# Reading a nanobody interface, edit by edit

Let's begin with the surface our nanobody covers. It is mostly helical, with acidic side chains set among aromatic and aliphatic ones, and it takes in a short loop and the very end of the chain. It belongs to our target, the UPF0122 protein IAB59_05715 from the Terrabacteria group.

Here is the target: MEELVYYTILYDIYGSLLTEKQKDYFEEYYFKNLSLSELANKYNISRNAIHKQIKETIKRLENYEDNLHLAKKNEMLENIITNISDEELKRKLQEVISL

And here is the starting nanobody: DVQLVESGGGLVQPGGSLRLSCAASGFTLSYYTAGWFRQAPGKEREFIGAILYRSGLAFYAVSVKGRFTISRDNSKNTLYLQMNSLRPEDTAVYYCAAVGAGRTFSIESIGYWGQGTLVTVSS

Co-folded model of the target and the binder:
Amino acid sequence: MEELVYYTILYDIYGSLLTEKQKDYFEEYYFKNLSLSELANKYNISRNAIHKQIKETIKRLENYEDNLHLAKKNEMLENIITNISDEELKRKLQEVISL
Amino acid sequence: DVQLVESGGGLVQPGGSLRLSCAASGFTLSYYTAGWFRQAPGKEREFIGAILYRSGLAFYAVSVKGRFTISRDNSKNTLYLQMNSLRPEDTAVYYCAAVGAGRTFSIESIGYWGQGTLVTVSS
């Protein structure tokens, strides 16, 4: 559950860098909750092949984060701006964080 | 001056539908991951679903999947929860919530909470 939520954060940041097939498998599995069996039937490949593609997609997302750190940087910036009293500055910084 | 305000709660019969609204003021909702929790009497707050700030993709708790839909209207700075096929166990106070980018949508990480709106599903 916590691992699943983390993967959705990475997908929100880096998902546009994935291939269309990787996006389809990830989104259908994690956001549309199709089972591995349903995906295997839909795409006419084995459940193990679907599972492997999803695992490789997760590894690719993790590799982007390991090199770019955008999720971690956003978390740290959110913690910093929480303590800023100037509301207009906080709003401007939030816009930058959420690009 | 930062607020999330829920509306649209009420009494509805089993099998019915209800749409909740959550208006954000004092900040831009689309810069945050936003979503819904609910709390039935005597229970812990339960995650319902959230919409990701960047992609606009929504994800849901298993208990509501296929019945509930989250949407966001950025021009109105408003989040919605469409609830269909309501059951008595959906009776709860529904809370709108938002979390900063890069934070998990969890009770511990929520930066802004609404005050809640009561939904009662009963004959």

Every structure and binding effect you will meet is computed; none is measured. Residues are numbered sequentially along each chain, with no antibody numbering scheme.

At the start, the binder's CDR1 lies against target Gln94, Glu95 and Ser98. CDR2 covers target Asp12, Glu27 and Phe31, and CDR3 reaches target Val5, Glu78 and Asn79. We follow a ranked series of variants, each made by editing the running best and then compared with it.

## Phe59 to Lys and Thr104 to Gly

This variant is built from the starting design with Phe59 to Lys and Thr104 to Gly. It is predicted to be the stronger binder. In CDR2, Phe59 rests on target Phe31; lysine keeps that contact and adds a hydrogen bond to the backbone of target Tyr30. The binder's framework Lys65 also gains a bond to the backbone of target Asn33. In CDR3, glycine gives up most of threonine's contact with target Val5. We cannot divide the credit, and both edits go forward.

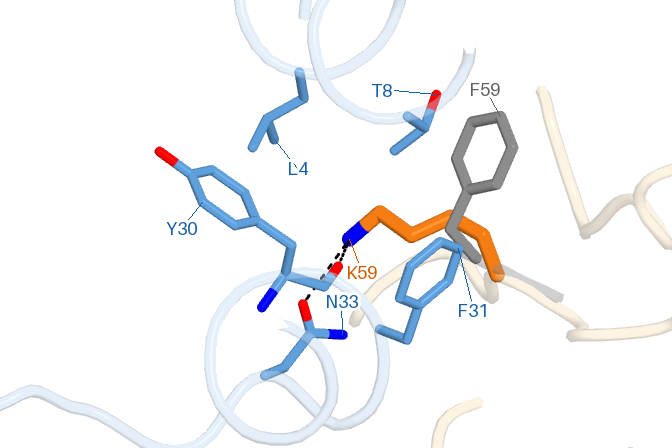
Phe59 to Lys, with the old side chain gray, the new one orange, and target residues including Tyr30, Phe31 and Asn33 blue. These views use one predicted model apiece and draw its polar contacts as dashes; the description keeps to bonds found in a majority of the models.

## Gly100 to Trp and Gly104 to Leu

Given Gly100 to Trp and Gly104 to Leu, predicted binding drops. Both CDR3 glycines only graze the target. Tryptophan now lies against target Glu78 and Ile81, leucine meets target Glu2, Val5 and Ile9, and binder Arg103 gains a salt bridge to target Glu78. These added contacts don't explain the loss; perhaps the loop needs glycine's flexibility. We keep both glycines.

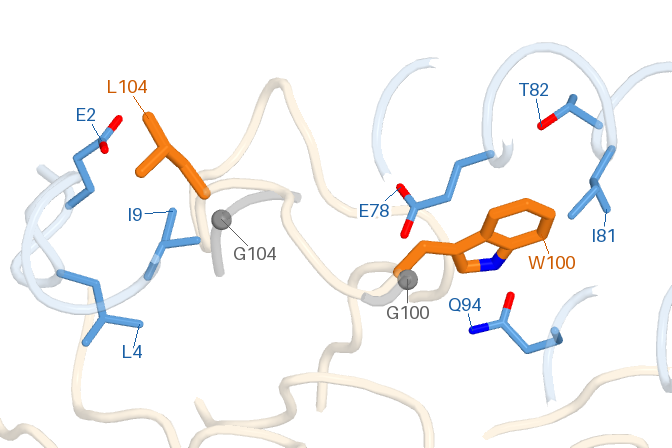
Gly100 to Trp and Gly104 to Leu, with target residues including Glu2, Ile9, Glu78 and Ile81.

## Lys59 to Met

If we change Lys59 to Met, the binder is expected to bind about equally well. Methionine loses the hydrogen bond to target Tyr30 and only brushes target Thr8 and Phe31. That suggests the lysine's bond is worth little by itself, and another long, flexible side chain can stand in. Lys59 stays.

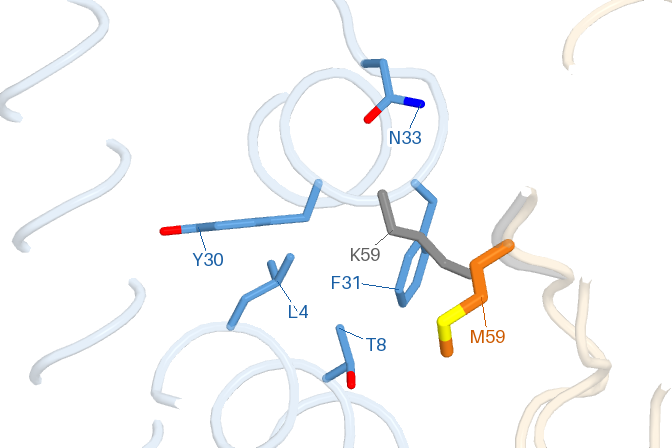
Lys59 to Met, near target Thr8, Tyr30 and Phe31.

## Tyr53 to Lys and Arg103 to Leu

With Tyr53 to Lys and Arg103 to Leu, the variant is modelled as a severely compromised binder. In CDR2, lysine loses tyrosine's contact with target Ser98. In CDR3, Arg103 lies along target Glu78 and hydrogen-bonds to target Asn79, whereas leucine settles against target Glu75.

The whole binder shifts. Its Tyr32 trades packing for a hydrogen bond with target Gln94, and the backbones of its Tyr31 and Ala101 lose their bonds to target Ser98 and Glu78, respectively. Either edit could be responsible, and neither is kept.

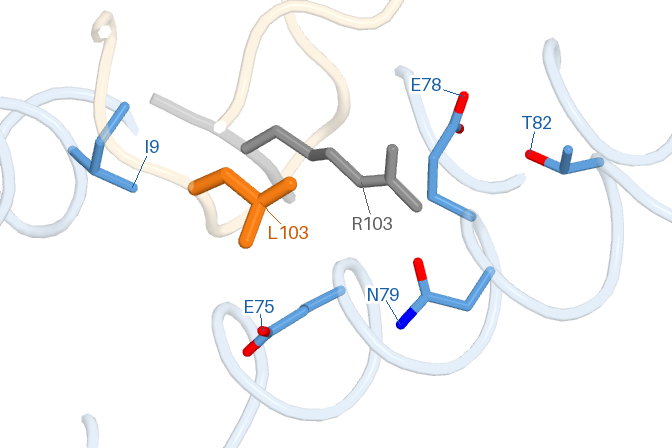
Arg103 to Leu, near target Glu75, Glu78 and Asn79.

## Leu57 to Tyr and Gly102 to His

We build Leu57 to Tyr and Gly102 to His into the running best, and the result is predicted to be a far weaker binder. In CDR2, tyrosine retains leucine's contacts with target Tyr11, Glu27 and Phe31 and adds a hydrogen bond to that glutamate. In CDR3, where glycine hardly meets the target, histidine presses against target Ile13 and Asn74, bonding to the latter. Binder Lys59 loses its bond to target Tyr30, which seems too little to explain the fall. Crowding at either site is plausible, and we leave both edits behind.

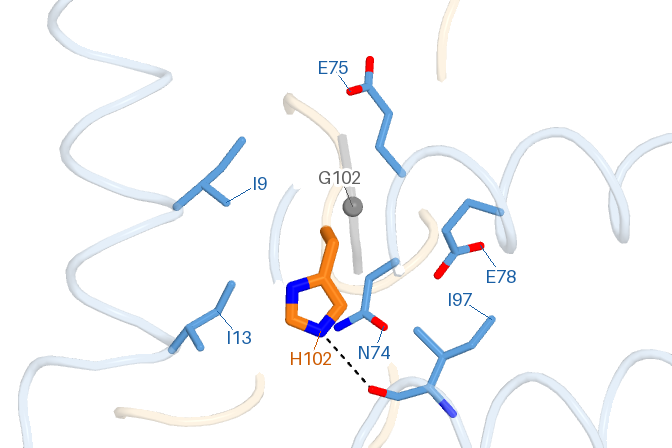
Gly102 to His, near target Ile13, Asn74, Glu75 and Glu78.

## Leu57 to His and Lys59 to Val

With Leu57 to His and Lys59 to Val, computed binding drops. Histidine hydrogen-bonds to target Glu27 and stays against target Phe31, but lets go of target Tyr11. Valine touches target Thr8 and Phe31, and its side chain cannot bond to target Tyr30. Binder Leu52 and Arg54 even gain contacts, so the interface offers no clear culprit. The running best stands.

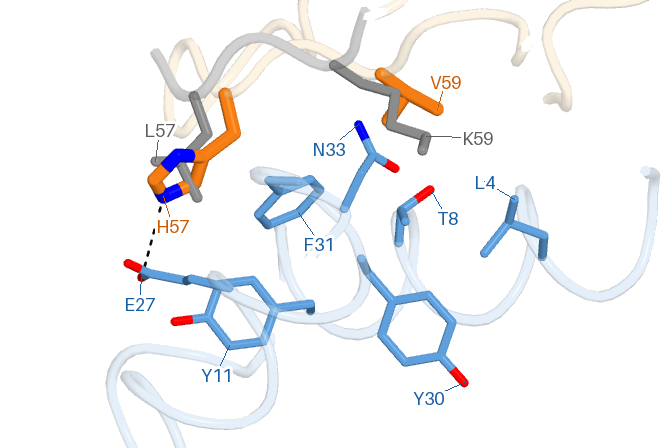
Leu57 to His and Lys59 to Val, near target Thr8, Tyr11, Glu27 and Phe31.

## Lys59 to Asp

Change Lys59 to Asp, and the binder is expected to bind worse. Aspartate still meets target Phe31, but the bond to target Tyr30 goes, as does the bond from binder Lys65 to target Asn33. Remember that methionine gives up the Tyr30 bond at no clear cost. A likelier cause is negative charge facing an already acidic surface, perhaps along with the loosened framework contact. We keep lysine.

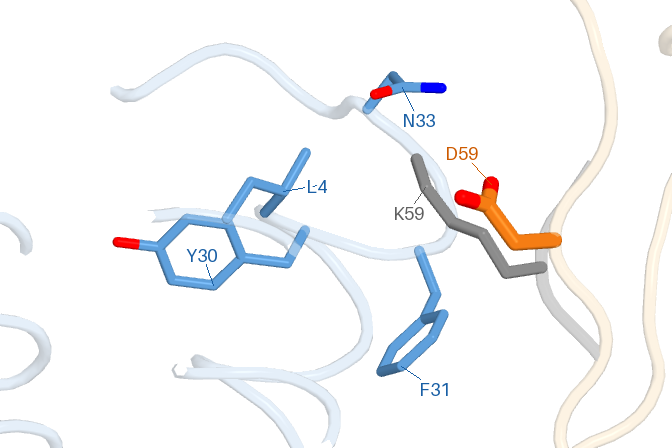
Lys59 to Asp, with target Leu4, Tyr30, Phe31 and Asn33.

## Leu57 to Ser

The Leu57 to Ser variant behaves, in the prediction, as an improved binder. Serine gives up leucine's contact with target Tyr11, stays against target Phe31 and hydrogen-bonds to target Glu27. Its neighbours adjust: binder Leu52 reaches target Thr8, the backbone of binder Tyr53 bonds to target Asp12, and binder Lys59 exchanges its bond to target Tyr30 for contact with target Leu4.

Tyrosine and histidine also bond to target Glu27, in paired edits that fare worse. So serine's advantage may lie in offering that bond from a side chain small enough to let CDR2 settle. Ser57 joins the running best.

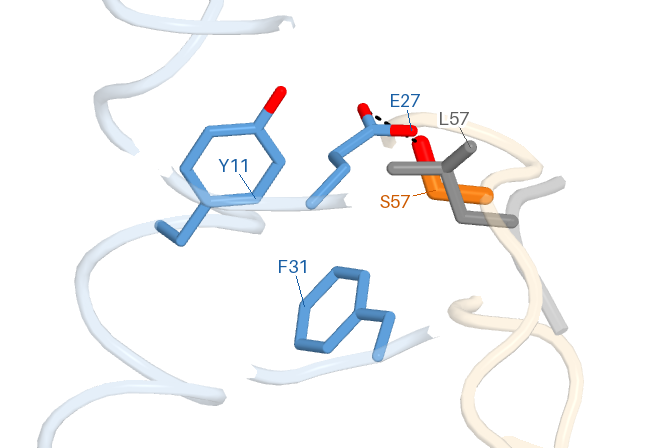
Leu57 to Ser, with target Tyr11, Glu27 and Phe31.

## Tyr32 to Phe and Arg103 to Ser

Built from that running best, the variant with Tyr32 to Phe and Arg103 to Ser is predicted to be neither clearly stronger nor weaker. In CDR1, either ring rests on target Gln94. Arg103 by now hydrogen-bonds to target Asn79, Thr82 and the Glu78 backbone, while serine merely skims the surface. Those bonds look valuable, yet they appear dispensable, unless the phenylalanine compensates. Neither edit goes forward.

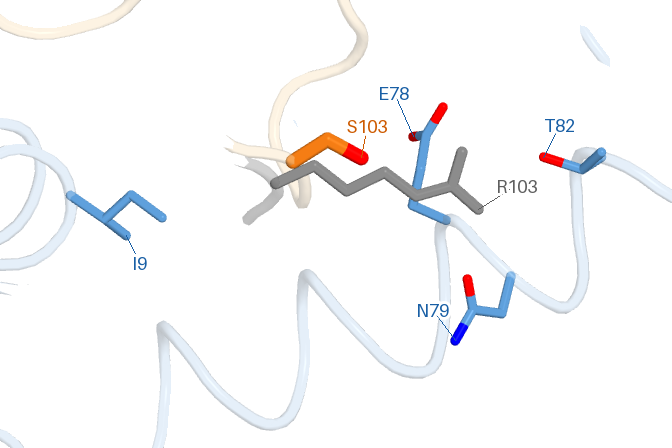
Arg103 to Ser, with target Ile9, Glu78, Asn79 and Thr82.

## Phe27 to Asp and Gly100 to Arg

Given Phe27 to Asp and Gly100 to Arg, predicted binding falls steeply. Beforehand, Phe27 in CDR1 only grazes target Arg91, and Gly100 in CDR3 grazes target Glu78. Afterwards the binder cannot be placed reliably, so we have no new contacts to read. Phenylalanine may support its own loop, or arginine may be too bulky for CDR3. Both edits are dropped.

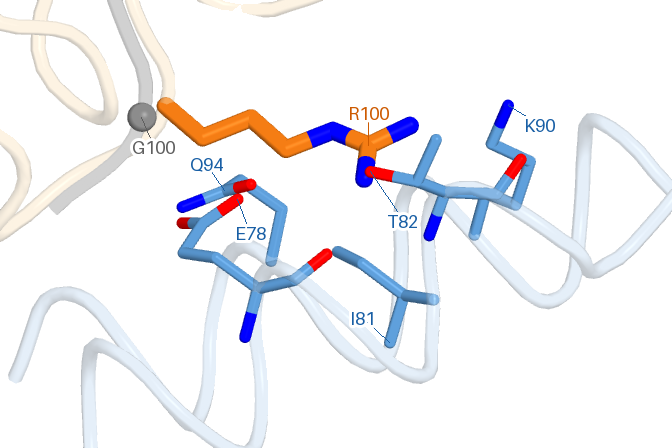
Gly100 to Arg, laid onto the earlier design's pose, near target Glu78, Ile81 and Gln94.

## Tyr32 to Asn and Arg54 to Val

If we make Tyr32 to Asn and Arg54 to Val, the binder is expected to bind far worse. The first edit removes the ring lying on target Gln94. The second removes a CDR2 arginine that lies against target Asp12 and hydrogen-bonds to the backbones of target Ile13 and Leu99. Valine has neither that reach nor that polar tip. Still, no trustworthy arrangement of the complex emerges, and we cannot separate the edits. We keep neither.

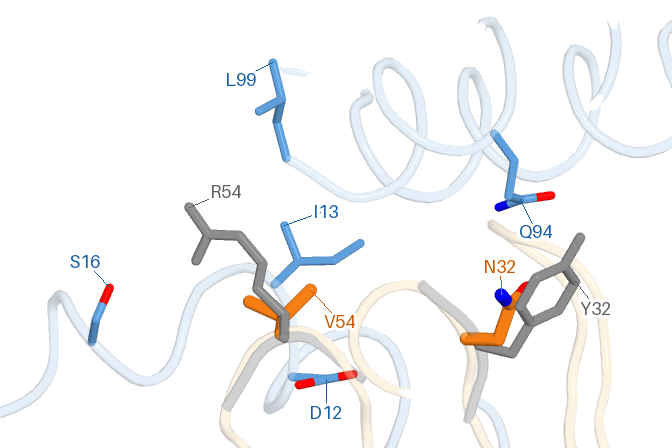
Arg54 to Val and Tyr32 to Asn, laid onto the earlier design's pose, near target Asp12, Ile13, Gln94 and Leu99.

## Gly26 to Tyr and Leu52 to Asn

The variant with Gly26 to Tyr and Leu52 to Asn is modelled as a compromised binder. In CDR1, position 26 goes from a faint touch on target Arg91 to a hydrogen bond through its own backbone. In CDR2, Leu52 spans target Thr8, Asp12 and Phe31, and asparagine retains only the aspartate. Losing hydrophobic cover on the phenylalanine is a reasonable explanation, though this pair doesn't isolate it. The running best is unchanged.

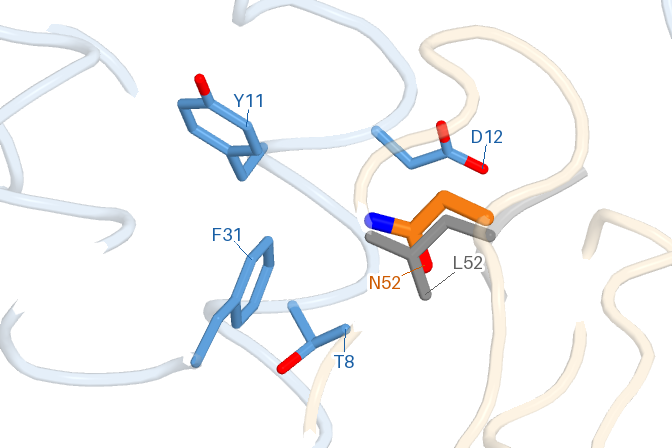
Leu52 to Asn, with target Thr8, Tyr11, Asp12 and Phe31.

## Tyr32 to Phe and Gly102 to Glu

We build Tyr32 to Phe and Gly102 to Glu into the running best and get, by prediction, a much weaker binder. Glutamate presses on target Asn74, where glycine only brushes the helix, and the ring at binder position 32 eases away from target Gln94. Binder Tyr53 and Arg54 lose hydrogen bonds to target Asp12 and Ile13, respectively.

Since Tyr32 to Phe is tolerated in another pairing, suspicion falls on the glutamate, which brings bulk and negative charge near target Glu75. Bulk would also fit the histidine result here. Neither edit is kept.

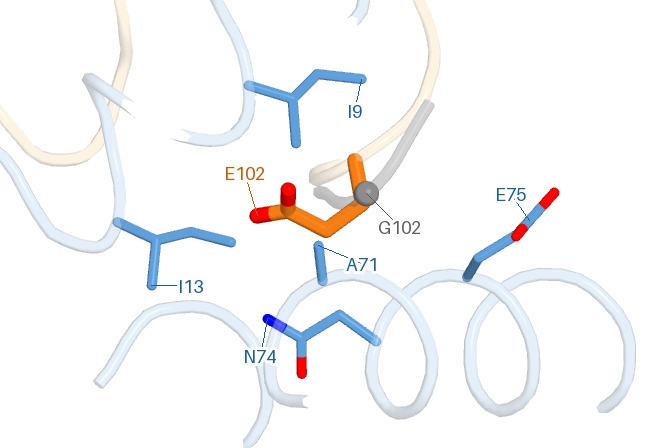
Gly102 to Glu, near target Ala71, Asn74 and Glu75.

## Phe105 to Leu

Given Phe105 to Leu, computed binding stays about level. Neither side chain at this CDR3 position makes lasting contact with the target, which probably explains the indifference. Binder Lys59 gains a hydrogen bond to target Thr8 without evident benefit. Phe105 stays.

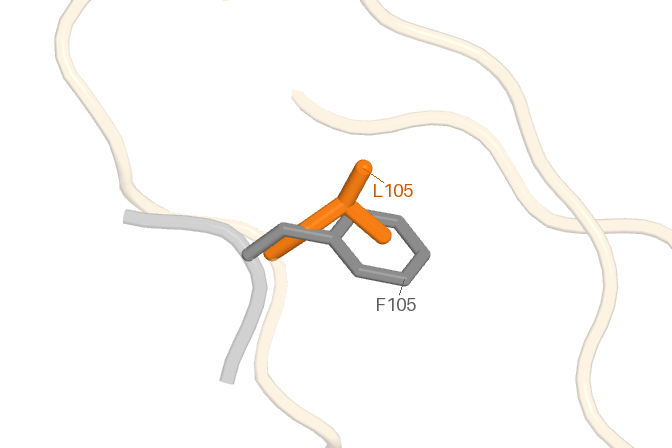
Phe105 to Leu, with no target residue close enough to draw.

## Ala101 to Lys

Change Ala101 to Lys, and the binder is expected to bind far worse. This CDR3 alanine hydrogen-bonds through its backbone to target Glu78. You might think a lysine would suit that acidic neighbour, but the variant has no dependable placement on the target. Presumably the long side chain lacks room where the backbone comes so close. We keep alanine.

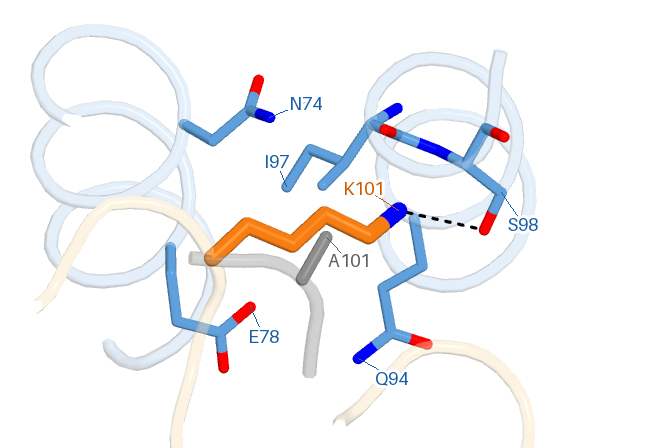
Ala101 to Lys, near target Asn74, Glu78, Ile97 and Ser98.

## Gly26 to Ala

The Gly26 to Ala variant is modelled as roughly equivalent to the running best. Glycine scarcely reaches target Arg91, and alanine makes no persistent contact, so this edge of CDR1 seems to contribute little. Gly26 stays.

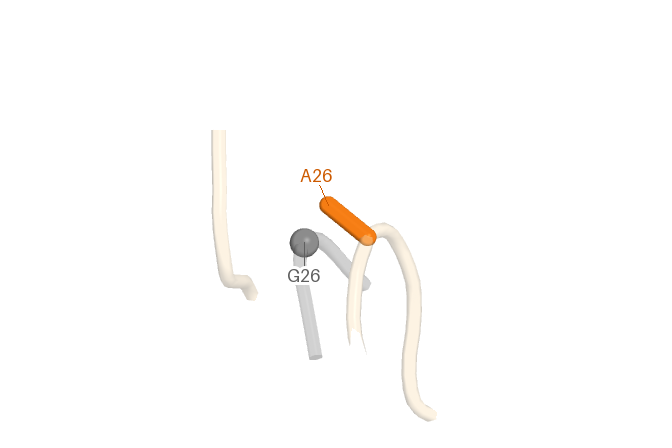
Gly26 to Ala, with no target residue near enough to show.

## Tyr53 to Pro and Gly111 to Ala

The variant with Tyr53 to Pro and Gly111 to Ala is built from the running best, and it is predicted to be the stronger binder. Proline stays against target Asp12 but, lacking a backbone NH, loses the hydrogen bond to it. Tyrosine's contact with target Ser98 goes too, as does binder Tyr31's backbone bond to that serine.

Next door, binder Arg54 gains a salt bridge to target Asp12 and a bond to the backbone of target Ile97, while its bond to target Ile13 gives way to packing. Proline may shape CDR2 to present that arginine better. Position 111 in CDR3 makes no steady contact either way, but could act indirectly. Both edits go forward.

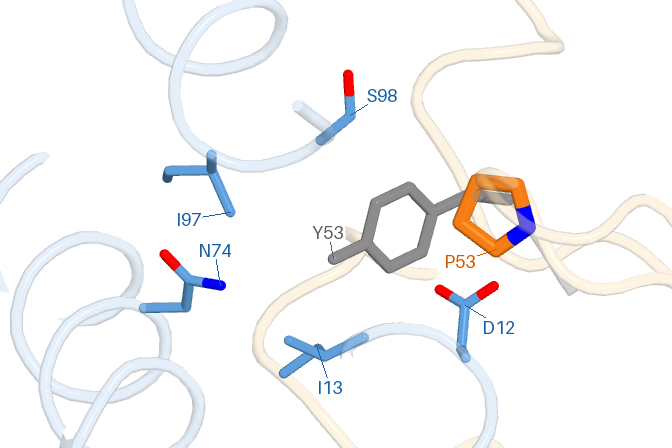
Tyr53 to Pro, near target Asp12, Ile13, Ile97 and Ser98.

## What this target wants from a binder

The best design overall carries Tyr53 to Pro, Leu57 to Ser, Phe59 to Lys, Thr104 to Gly and Gly111 to Ala. It is predicted to bind far better than the start, with a confidently modelled interface.

Here is its sequence: DVQLVESGGGLVQPGGSLRLSCAASGFTLSYYTAGWFRQAPGKEREFIGAILPRSGSAKYAVSVKGRFTISRDNSKNTLYLQMNSLRPEDTAVYYCAAVGAGRGFSIESIAYWGQGTLVTVSS

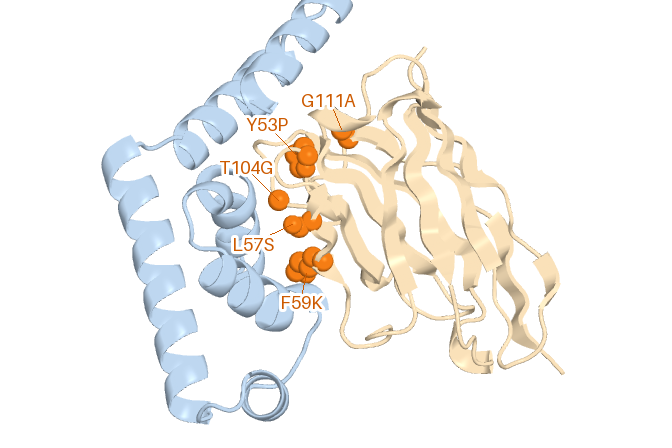
The whole final complex, with the target pale blue, the binder pale orange, and side chains that differ from the start as orange spheres.

The predictions favor a CDR2 fitted closely around target Asp12, Glu27 and Phe31. On the binder, that means hydrophobic Leu52, Pro53 beside a long, positive Arg54, the backbone of Ser55, and a small hydrogen-bonding side chain at 57, the only gain traced to a single edit. Binder position 59 accepts lysine or methionine, while aspartate is disfavored.

In CDR3, they favor small residues at 100 to 102, so that the backbone can bond to target Glu78. Every variant adding bulk there is predicted to bind worse, though only position 101 is tested alone. Binder Arg103 appears more negotiable than its contacts suggest. Around this core, the best design keeps its aromatic Tyr31 and Tyr32 against target Gln94, and its framework Lys65 against target Asn33 and Glu38.

What the predictions discourage is enlarging side chains just to collect contacts. This surface seems to prefer loops with room to lie close.